# A nanobody against a Rap1a/Tai family immunity protein

The target was a Rap1a/Tai family immunity protein from the Pseudomonas syringae group.

Target sequence: MKSVLLLGMLTFWWAGYAIADGNALLKQCQSAQQLIDGNQISSTYDAGECIGTLQATVDTLEIARHTFSNDKNKPLAPLICWPSNKVIPKTQGLRIVIKYLEQHPQELHLNGSTLAVLALAGAFPCK

Starting nanobody, numbered sequentially along the chain: QVQLQESGGGLVQPGGSLRLSCAASGDFLDILFVGWYRQAPGHQRELVAVKMIGRPAKYTESVKGRFTISRDNARKMVYLQMNSLKPEDTAVYYCNALLVVARGGRAAIGVYWGQGTQVTVSS

Folding the sequences together gives this model.
């Protein structure tokens, strides 16, 4: 029992320090871009981390967009307004996030998921 | 676990003011979006005010110039200052937020609702 608790704390400790900032996200997403371009990939693990972060971000923005607009007050609320009311291709989202991170080095110390939201929501604002 | 709780509702005379608070408890990394909704008896819930990270606050037309949304990140609080209250502002007020949380050693984004607080403006 005590040994299991120690192993669990060590595992939890390492997992708790894996939250990526913008520097890590940029590196991860550059690897994902290499994969999409058919180039040699610097890190398959980093590419997977980026794709997972972007997928989770887009999924959450879609849930939030419907939640905030389902109360018939949609002129105020959506975080993001996709062109033609359709989620953009993941490869386009990847390019948008990479460009945002490259253009905002002063923000790279911030949480990577926050920066992904800023990048996508900033690219597709609602009027 | 993250929870939102509203407070500051009550009974007020027309022309009066109230300040609603939305306390976010639990561990979260950032607030991406906060919104205030209201629902009067017999009406659909309507969005009143929103504040999105990196953008100015927006308000429904009927409350512009009277209501102000704000937040205090250090205290994990979101506020709605309501001035010049009218009987038409009578409703249950709810806060809603999109938060970045730590889940399984990774950042995740969740949608959260408060339980509501009653505001009554007596004519």
């Amino acid at each position: 029992m005590k040994s299991v608790l120690l192993l669990g704390m060590l595992t939890f400790w390492w997992a708790g320090y894996a939250i990526a900032d913008g520097n890590a996200l940029l590196k991860q997403c550059q690897s994902a871009q290499q994969l999409i371009d058919g180039n040699q990939i610097s890190s398959t693990y980093d590419a997977g981390e980026c794709i997972g972060t972007l997928q989770a971000t887009v999924d959450t923005l879609e849930i939030a967009r419907h939640t905030f607009s389902n109360d018939k007050n949609k002129p105020l609320a959506p975080l993001i307004c996709w062109p033609s009311n359709k989620v953009i291709p993941k490869t386009q989202g990847l390019r948008i996030v990479i460009k945002y991170l490259e253009q905002h080095p002063q923000e790279l110390h911030l949480n990577g998921s926050t920066l992904a939201v800023l990048a996508l929501a900033g690219a597709f604002p609602c009027k | 676990q993250v929870q939102l709780q509203e407070s500051g509702g009550g009974l007020v005379q027309p022309g009066g003011s109230l300040r609603l608070s939305c306390a976010a408890s639990g561990d979260f990394l950032d607030i991406l979006f906060v919104g205030w909704y209201r629902q009067a008896p017999g009406h659909q819930r309507e969005l009143v005010a929103v504040k999105m990270i990196g953008r100015p606050a927006k308000y429904t037309e009927s409350v512009k110039g009277r209501f102000t949304i704000s937040r205090d990140n250090a205290r994990k609080m979101v506020y709605l200052q309501m001035n010049s209250l009218k009987p038409e502002d009578t409703a249950v007020y709810y806060c809603n937020a999109l938060l970045v949380v730590a889940r399984g050693g990774r950042a995740a984004i969740g949608v959260y609702w408060g339980q509501g607080t009653q505001v009554t403006v007596s004519s």

All structures and binding changes here are a computer model's predictions, not measurements.

## The binder's CDR loops and the target's helices

Round 1 made two changes in the binder's CDR3, V100I and R106I. V100 had only grazed the target's N111, S113 and T114, while R106 had formed a salt bridge with the target's E49. The variant was predicted to bind more weakly, so the starting design remained the running best. No reliable bound structure emerged. Isoleucine cannot pair with a carboxylate, which makes the missing charge a plausible cause, though V100I may have contributed.

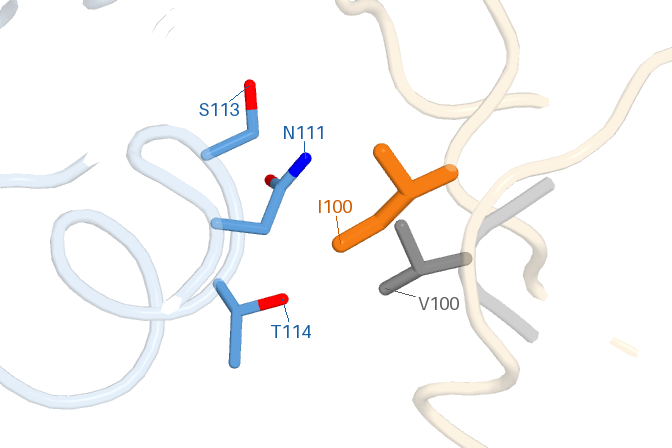
V100I near the target's N111, S113 and T114, with the old side chain gray, the new one orange and target residues blue. Here and below, any dashes link polar atoms that lie close in one sampled model; only those that persist from model to model count as bonds in the text.

Round 2 combined F33V in CDR1 with A107S in CDR3. F33 had rested on the target's F68 and L79, and A107 had lain at the fringe of the target's I19, N111 and S113. Together the changes were expected to enhance affinity, and both entered the running best. V33 kept the same partners, while S107 hydrogen-bonded to the target's S113. The binder's framework shifted too: L47 gained contacts with target residues F68, S69 and N70, and Y37 lost its bond to the target's F68 backbone. The added hydroxyl, a closer fit around the smaller valine, or both may have helped.

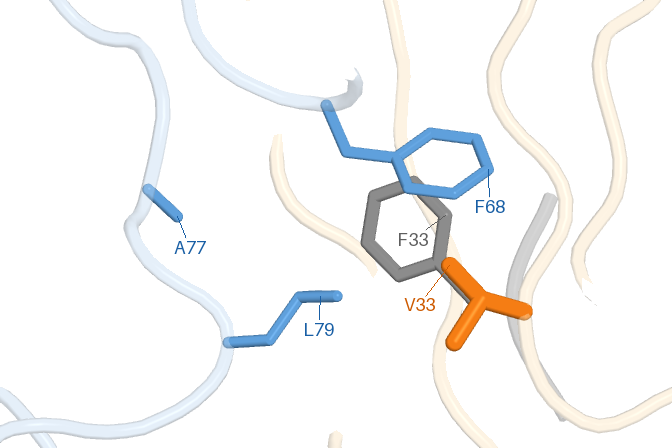
F33V beside the target's F68, A77 and L79.

Round 3 introduced V34A in CDR1 and I109P in CDR3. V34 had hardly reached the target's F68, whereas I109 had packed against the target's T57, T60 and S113. This design was predicted to bind more tightly and became the running best. A34 stayed marginal, P109 sat on the target's T60, and the binder's E46 gained a salt bridge to the target's K74. Proline restricts the backbone and may have steadied CDR3, but its effect could not be separated from that of V34A.

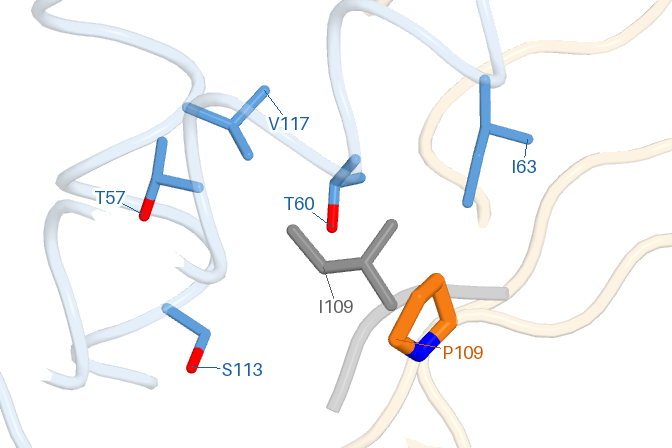
I109P among the target's T57, T60, I63, S113 and V117.

Round 4 tested S107M alone, replacing the CDR3 serine that hydrogen-bonded to the target's S113. The change was expected to reduce affinity sharply and was dropped. Methionine packed on the target's A56 and S113 without that bond, and the binder's L32 lost touch with the target's V117. The site probably suited a small polar group better than a long, greasy chain.

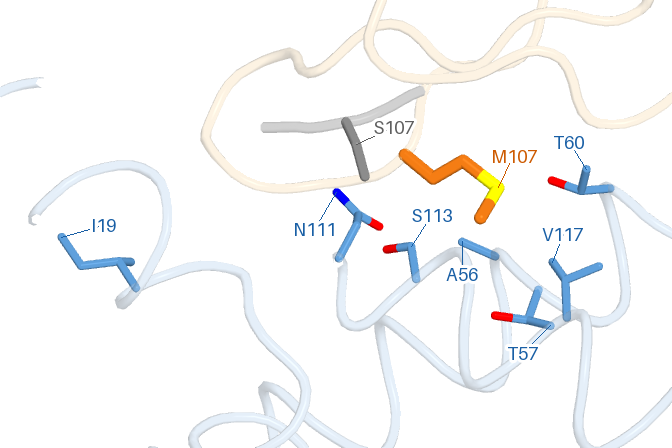
S107M with the target's A56, N111, S113 and neighboring residues.

## The patch around the target's F68 and L79

Round 5 made the single change M52F in CDR2, where methionine had lain against the target's L79 and A121. The variant was predicted to bind better and took over as the running best. Phenylalanine met the same residues, so its broad, rigid ring probably filled this hydrophobic patch more snugly. In the binder's CDR3, R106 gained a hydrogen bond to the target's Y45, and the backbone of S107 gained one to the target's S113. The salt bridge from binder E46 to target K74 disappeared, suggesting that it was dispensable.

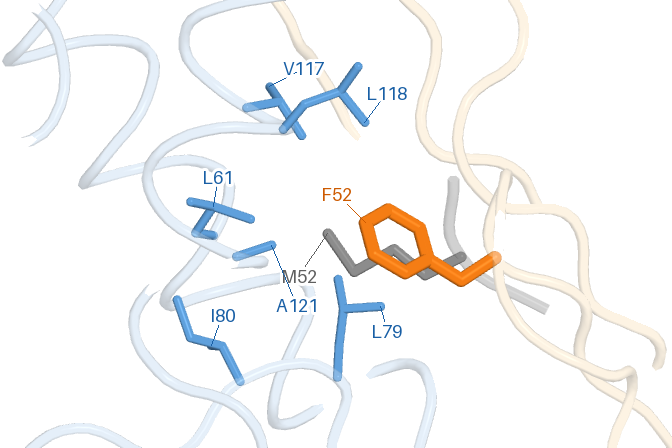
M52F near the target's L79, V117, L118 and A121.

Round 6 paired G35D in CDR1 with L98W in CDR3. G35 had been just within reach of the target's F68, and L98 had packed on the target's T60 and F68. Predicted binding was much worse, and neither change was kept. The model could not place this binder with confidence. A charge beside a hydrophobic ring could have been costly, as could an indole in a space that had held leucine.

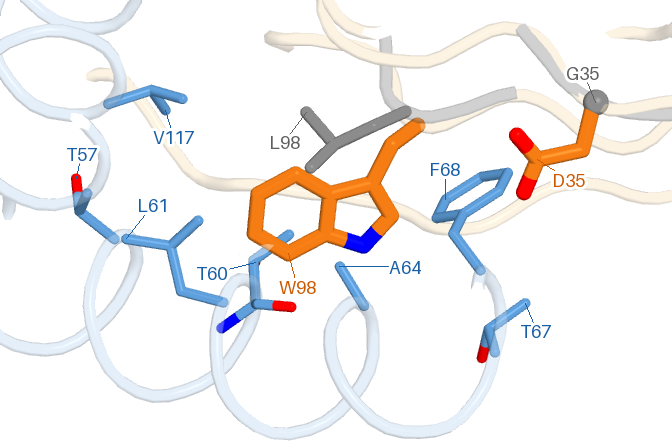
L98W and G35D laid onto the earlier design's pose, near the target's T60, A64 and F68.

Round 7 tried V33Y and P109F. V33 had contacted the target's F68 and L79. By now P109 lay against the target's A56, T57, T60 and V117, with a backbone hydrogen bond to T60. The pair was expected to reduce affinity greatly, leaving the running best unchanged. Both rings kept their packing partners, but the backbone bond vanished and the binder's L47 and V50 came off the target's F68. The extra bulk may have pried the surfaces apart.

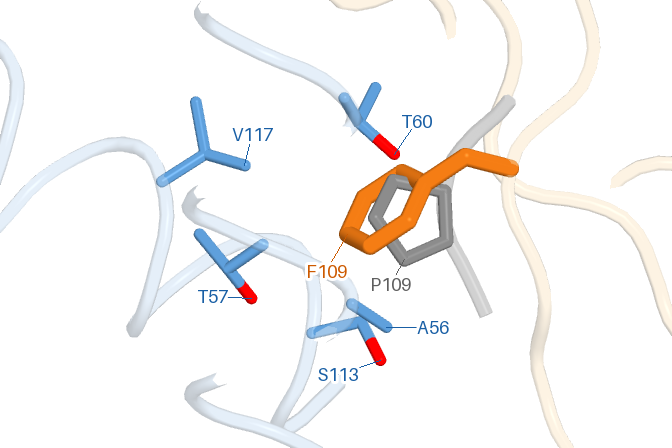
P109F against the target's A56, T57, T60, S113 and V117.

Round 8 shortened two binder side chains with L32S and L98V. L32, in CDR1, had covered the target's T114 and V117, and L98 had leaned on the target's T60 and F68. This variant was predicted to bind far more weakly and was set aside. S32 hydrogen-bonded to T114 but no longer reached V117, while V98 made only glancing contacts. The new polar bond apparently could not make up for the lost hydrophobic packing.

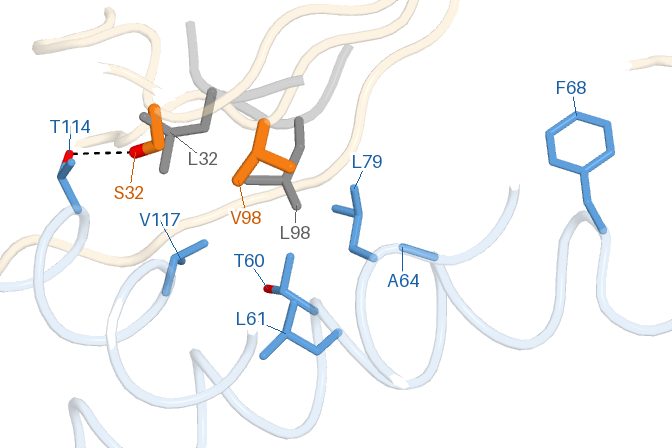
L98V and L32S with the target's T60, F68, T114 and V117.

Round 9 made two conservative changes in CDR3, L98I and V111L. L98 had touched the target's T60 and F68, and V111 had nestled among the target's I63, A64, T67 and F68. A large drop in affinity was predicted, so both were discarded. I98 kept leucine's partners and added A64, but L111 lost I63 and A64. Isoleucine and valine branch nearer the backbone than leucine does, so shape may have mattered here even with the chemistry preserved.

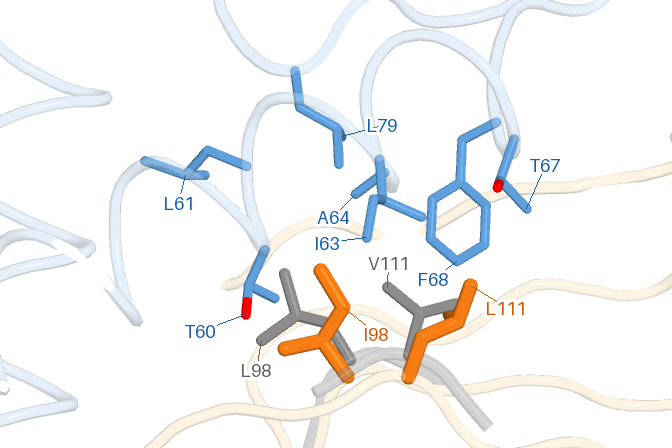
V111L and L98I beside the target's T60, I63, A64, T67 and F68.

Round 10 combined V33F, which restored the starting residue, with P109F. V33 had sat on the target's F68 and L79, and P109 had packed around the target's T60 and bonded to it. The design was predicted to bind much worse and was not retained. As in round 7, the backbone bond to T60 was lost, and the binder's L47 and V50 left the target's F68. P109F was common to both rounds, but so was an aromatic ring at binder position 33, so either could have been responsible.

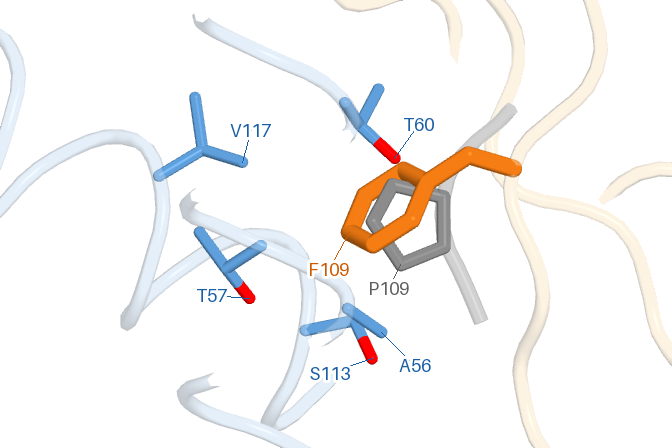
P109F and the surrounding target residues A56, T57, T60, S113 and V117.

Round 11 changed only the binder's N96, which had packed on the target's F68 at the base of CDR3. N96D was expected to reduce affinity severely, and the asparagine stayed. The variant yielded no trustworthy complex. Since aspartate is nearly the same size as asparagine, the likely problem was a negative charge shielded from water against an aromatic ring.

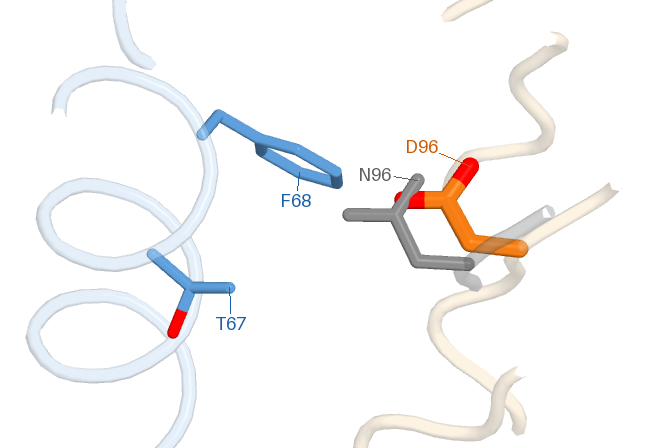
N96D next to the target's T67 and F68.

## CDR3 and the rim of the interface

Round 12 brought together N96G and S107A. N96 had lain on the target's F68, and S107 had been hydrogen-bonding to the target's N111 and S113. The variant was predicted to bind much more weakly and went no further. G96 scarcely met F68, and the binder's L98 slipped off it too. A107 touched the target's I19 and kept the backbone bond to S113, but had no hydroxyl for the other bonds. Both losses may have counted, and glycine may also have loosened the loop.

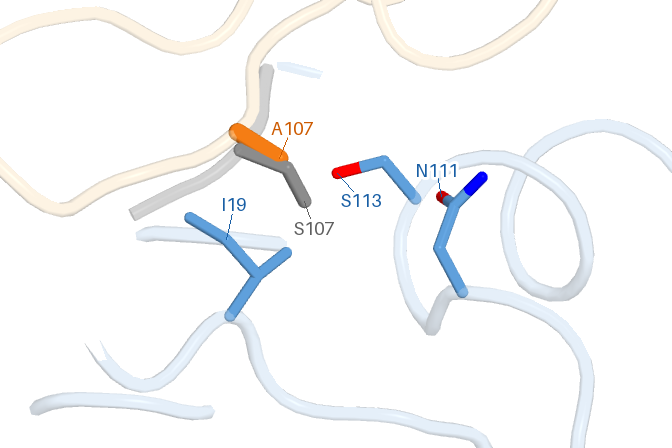
S107A near the target's I19, N111 and S113.

Round 13 made the CDR3 changes V100T and R106W. V100 had packed on the target's S113, while R106 had bonded to the target's Y45 and paired with its E49. Binding was predicted to be far worse, and the running best stood. No dependable pose was found. As in round 1, the positive charge facing E49 had been removed, which pointed to a need for arginine, although both rounds also altered binder position 100.

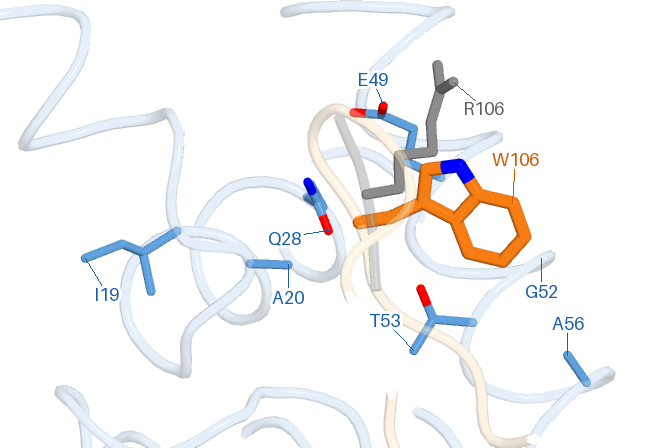
R106W with the target's I19, E49, T53 and A56.

Round 14 placed leucine at two CDR3 positions through A102L and P109L. A102 had merely brushed the target's I19, and P109 had contacted the target's A56, T57, T60 and V117. The changes were expected to reduce affinity substantially and were left behind. L102 packed on I19, but L109 lacked the backbone bond to T60, and the binder's S107 lost its backbone bond to the target's S113. This fitted the idea that proline held the loop in a favorable shape, though A102L remained a possible contributor.

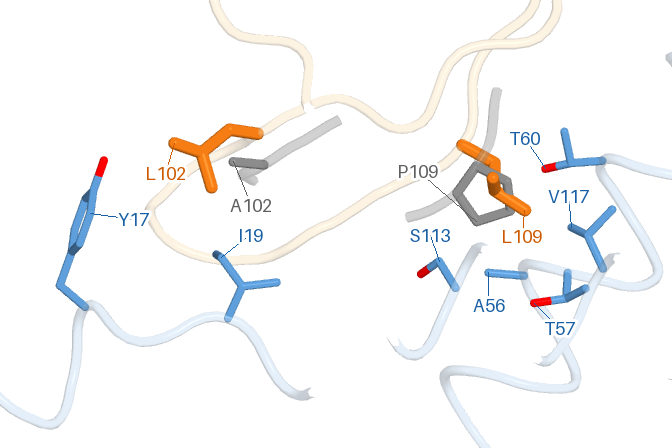
P109L and A102L near the target's I19, T57, T60, S113 and V117.

Round 15 tested K58H in CDR2, where lysine had only skimmed the target's L76 and A77. The variant was predicted to bind worse, so lysine was retained. Histidine packed on both residues and no contacts were lost elsewhere, leaving the result unexplained by the contacts.

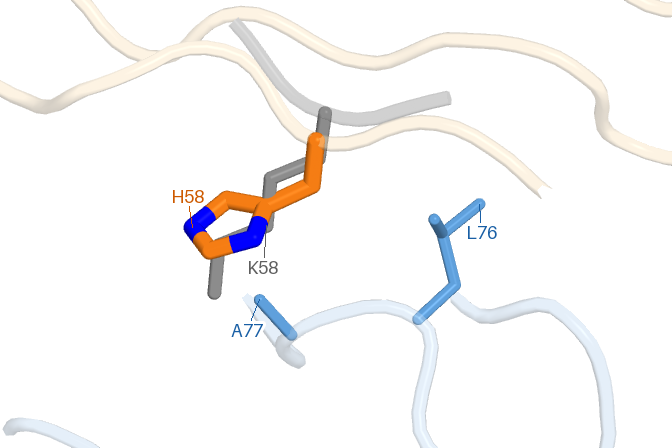
K58H beside the target's L76 and A77.

Round 16 paired D30P in CDR1 with A102V in CDR3. D30 had hydrogen-bonded to the target's T114, and A102 had sat at the edge of the target's I19. Much weaker binding was predicted, and neither change was adopted. The model gave no convincing bound arrangement. Proline could not supply the aspartate's bond and may have distorted CDR1, but A102V could not be ruled out.

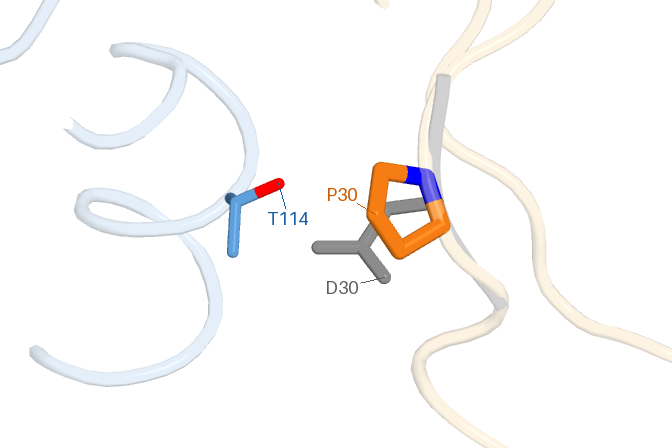
D30P laid onto the earlier design's pose, near the target's T114.

## The whole interface

The best design overall came from round 5 and carried F33V, V34A, M52F, A107S and I109P. It had a confidently modelled interface and was predicted to bind far more tightly than the starting nanobody.

Final sequence: QVQLQESGGGLVQPGGSLRLSCAASGDFLDILVAGWYRQAPGHQRELVAVKFIGRPAKYTESVKGRFTISRDNARKMVYLQMNSLKPEDTAVYYCNALLVVARGGRSAPGVYWGQGTQVTVSS

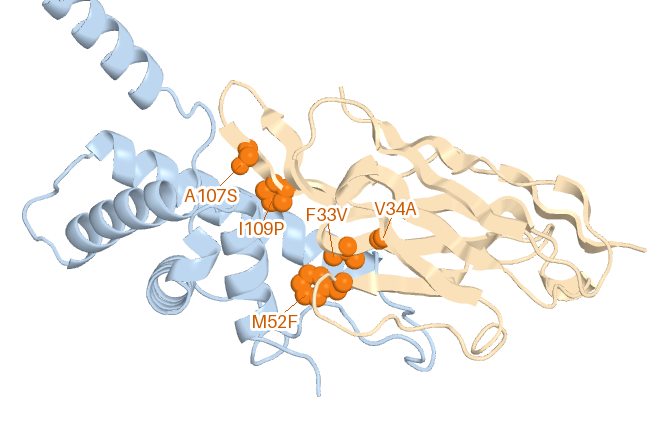
The final complex, with the target pale blue, the binder pale orange and side chains that differ from the start as orange spheres.

The predictions favored a close-fitting, uncharged surface around the target's F68, supplied by the binder's V33, L47, V50, N96, L98 and V111. They favored an aromatic ring at binder position 52 against the target's L79 and A121, the only gain traced to a single change. Along the target's helices, the preferred design had a compact proline at binder position 109 over T60 and a leucine at position 32 over T114 and V117.

Around this core, the predictions favored polar partners: binder R106 for the target's Y45 and E49, a small hydroxyl at binder position 107 for the target's N111 and S113, and binder D30 for the target's T114. Support for R106 and D30 came only from paired changes.

The clearest things to avoid, judging by single changes, were a negative charge at binder position 96, a long hydrophobic chain at 107 and, less severely, histidine at 58. Paired changes also argued against larger residues at binder positions 33, 102 and 109, and against reshaping L98 or V111. Added contacts often came with weaker predicted binding, so the model appeared to favor fit and preserved hydrogen bonds over bulk.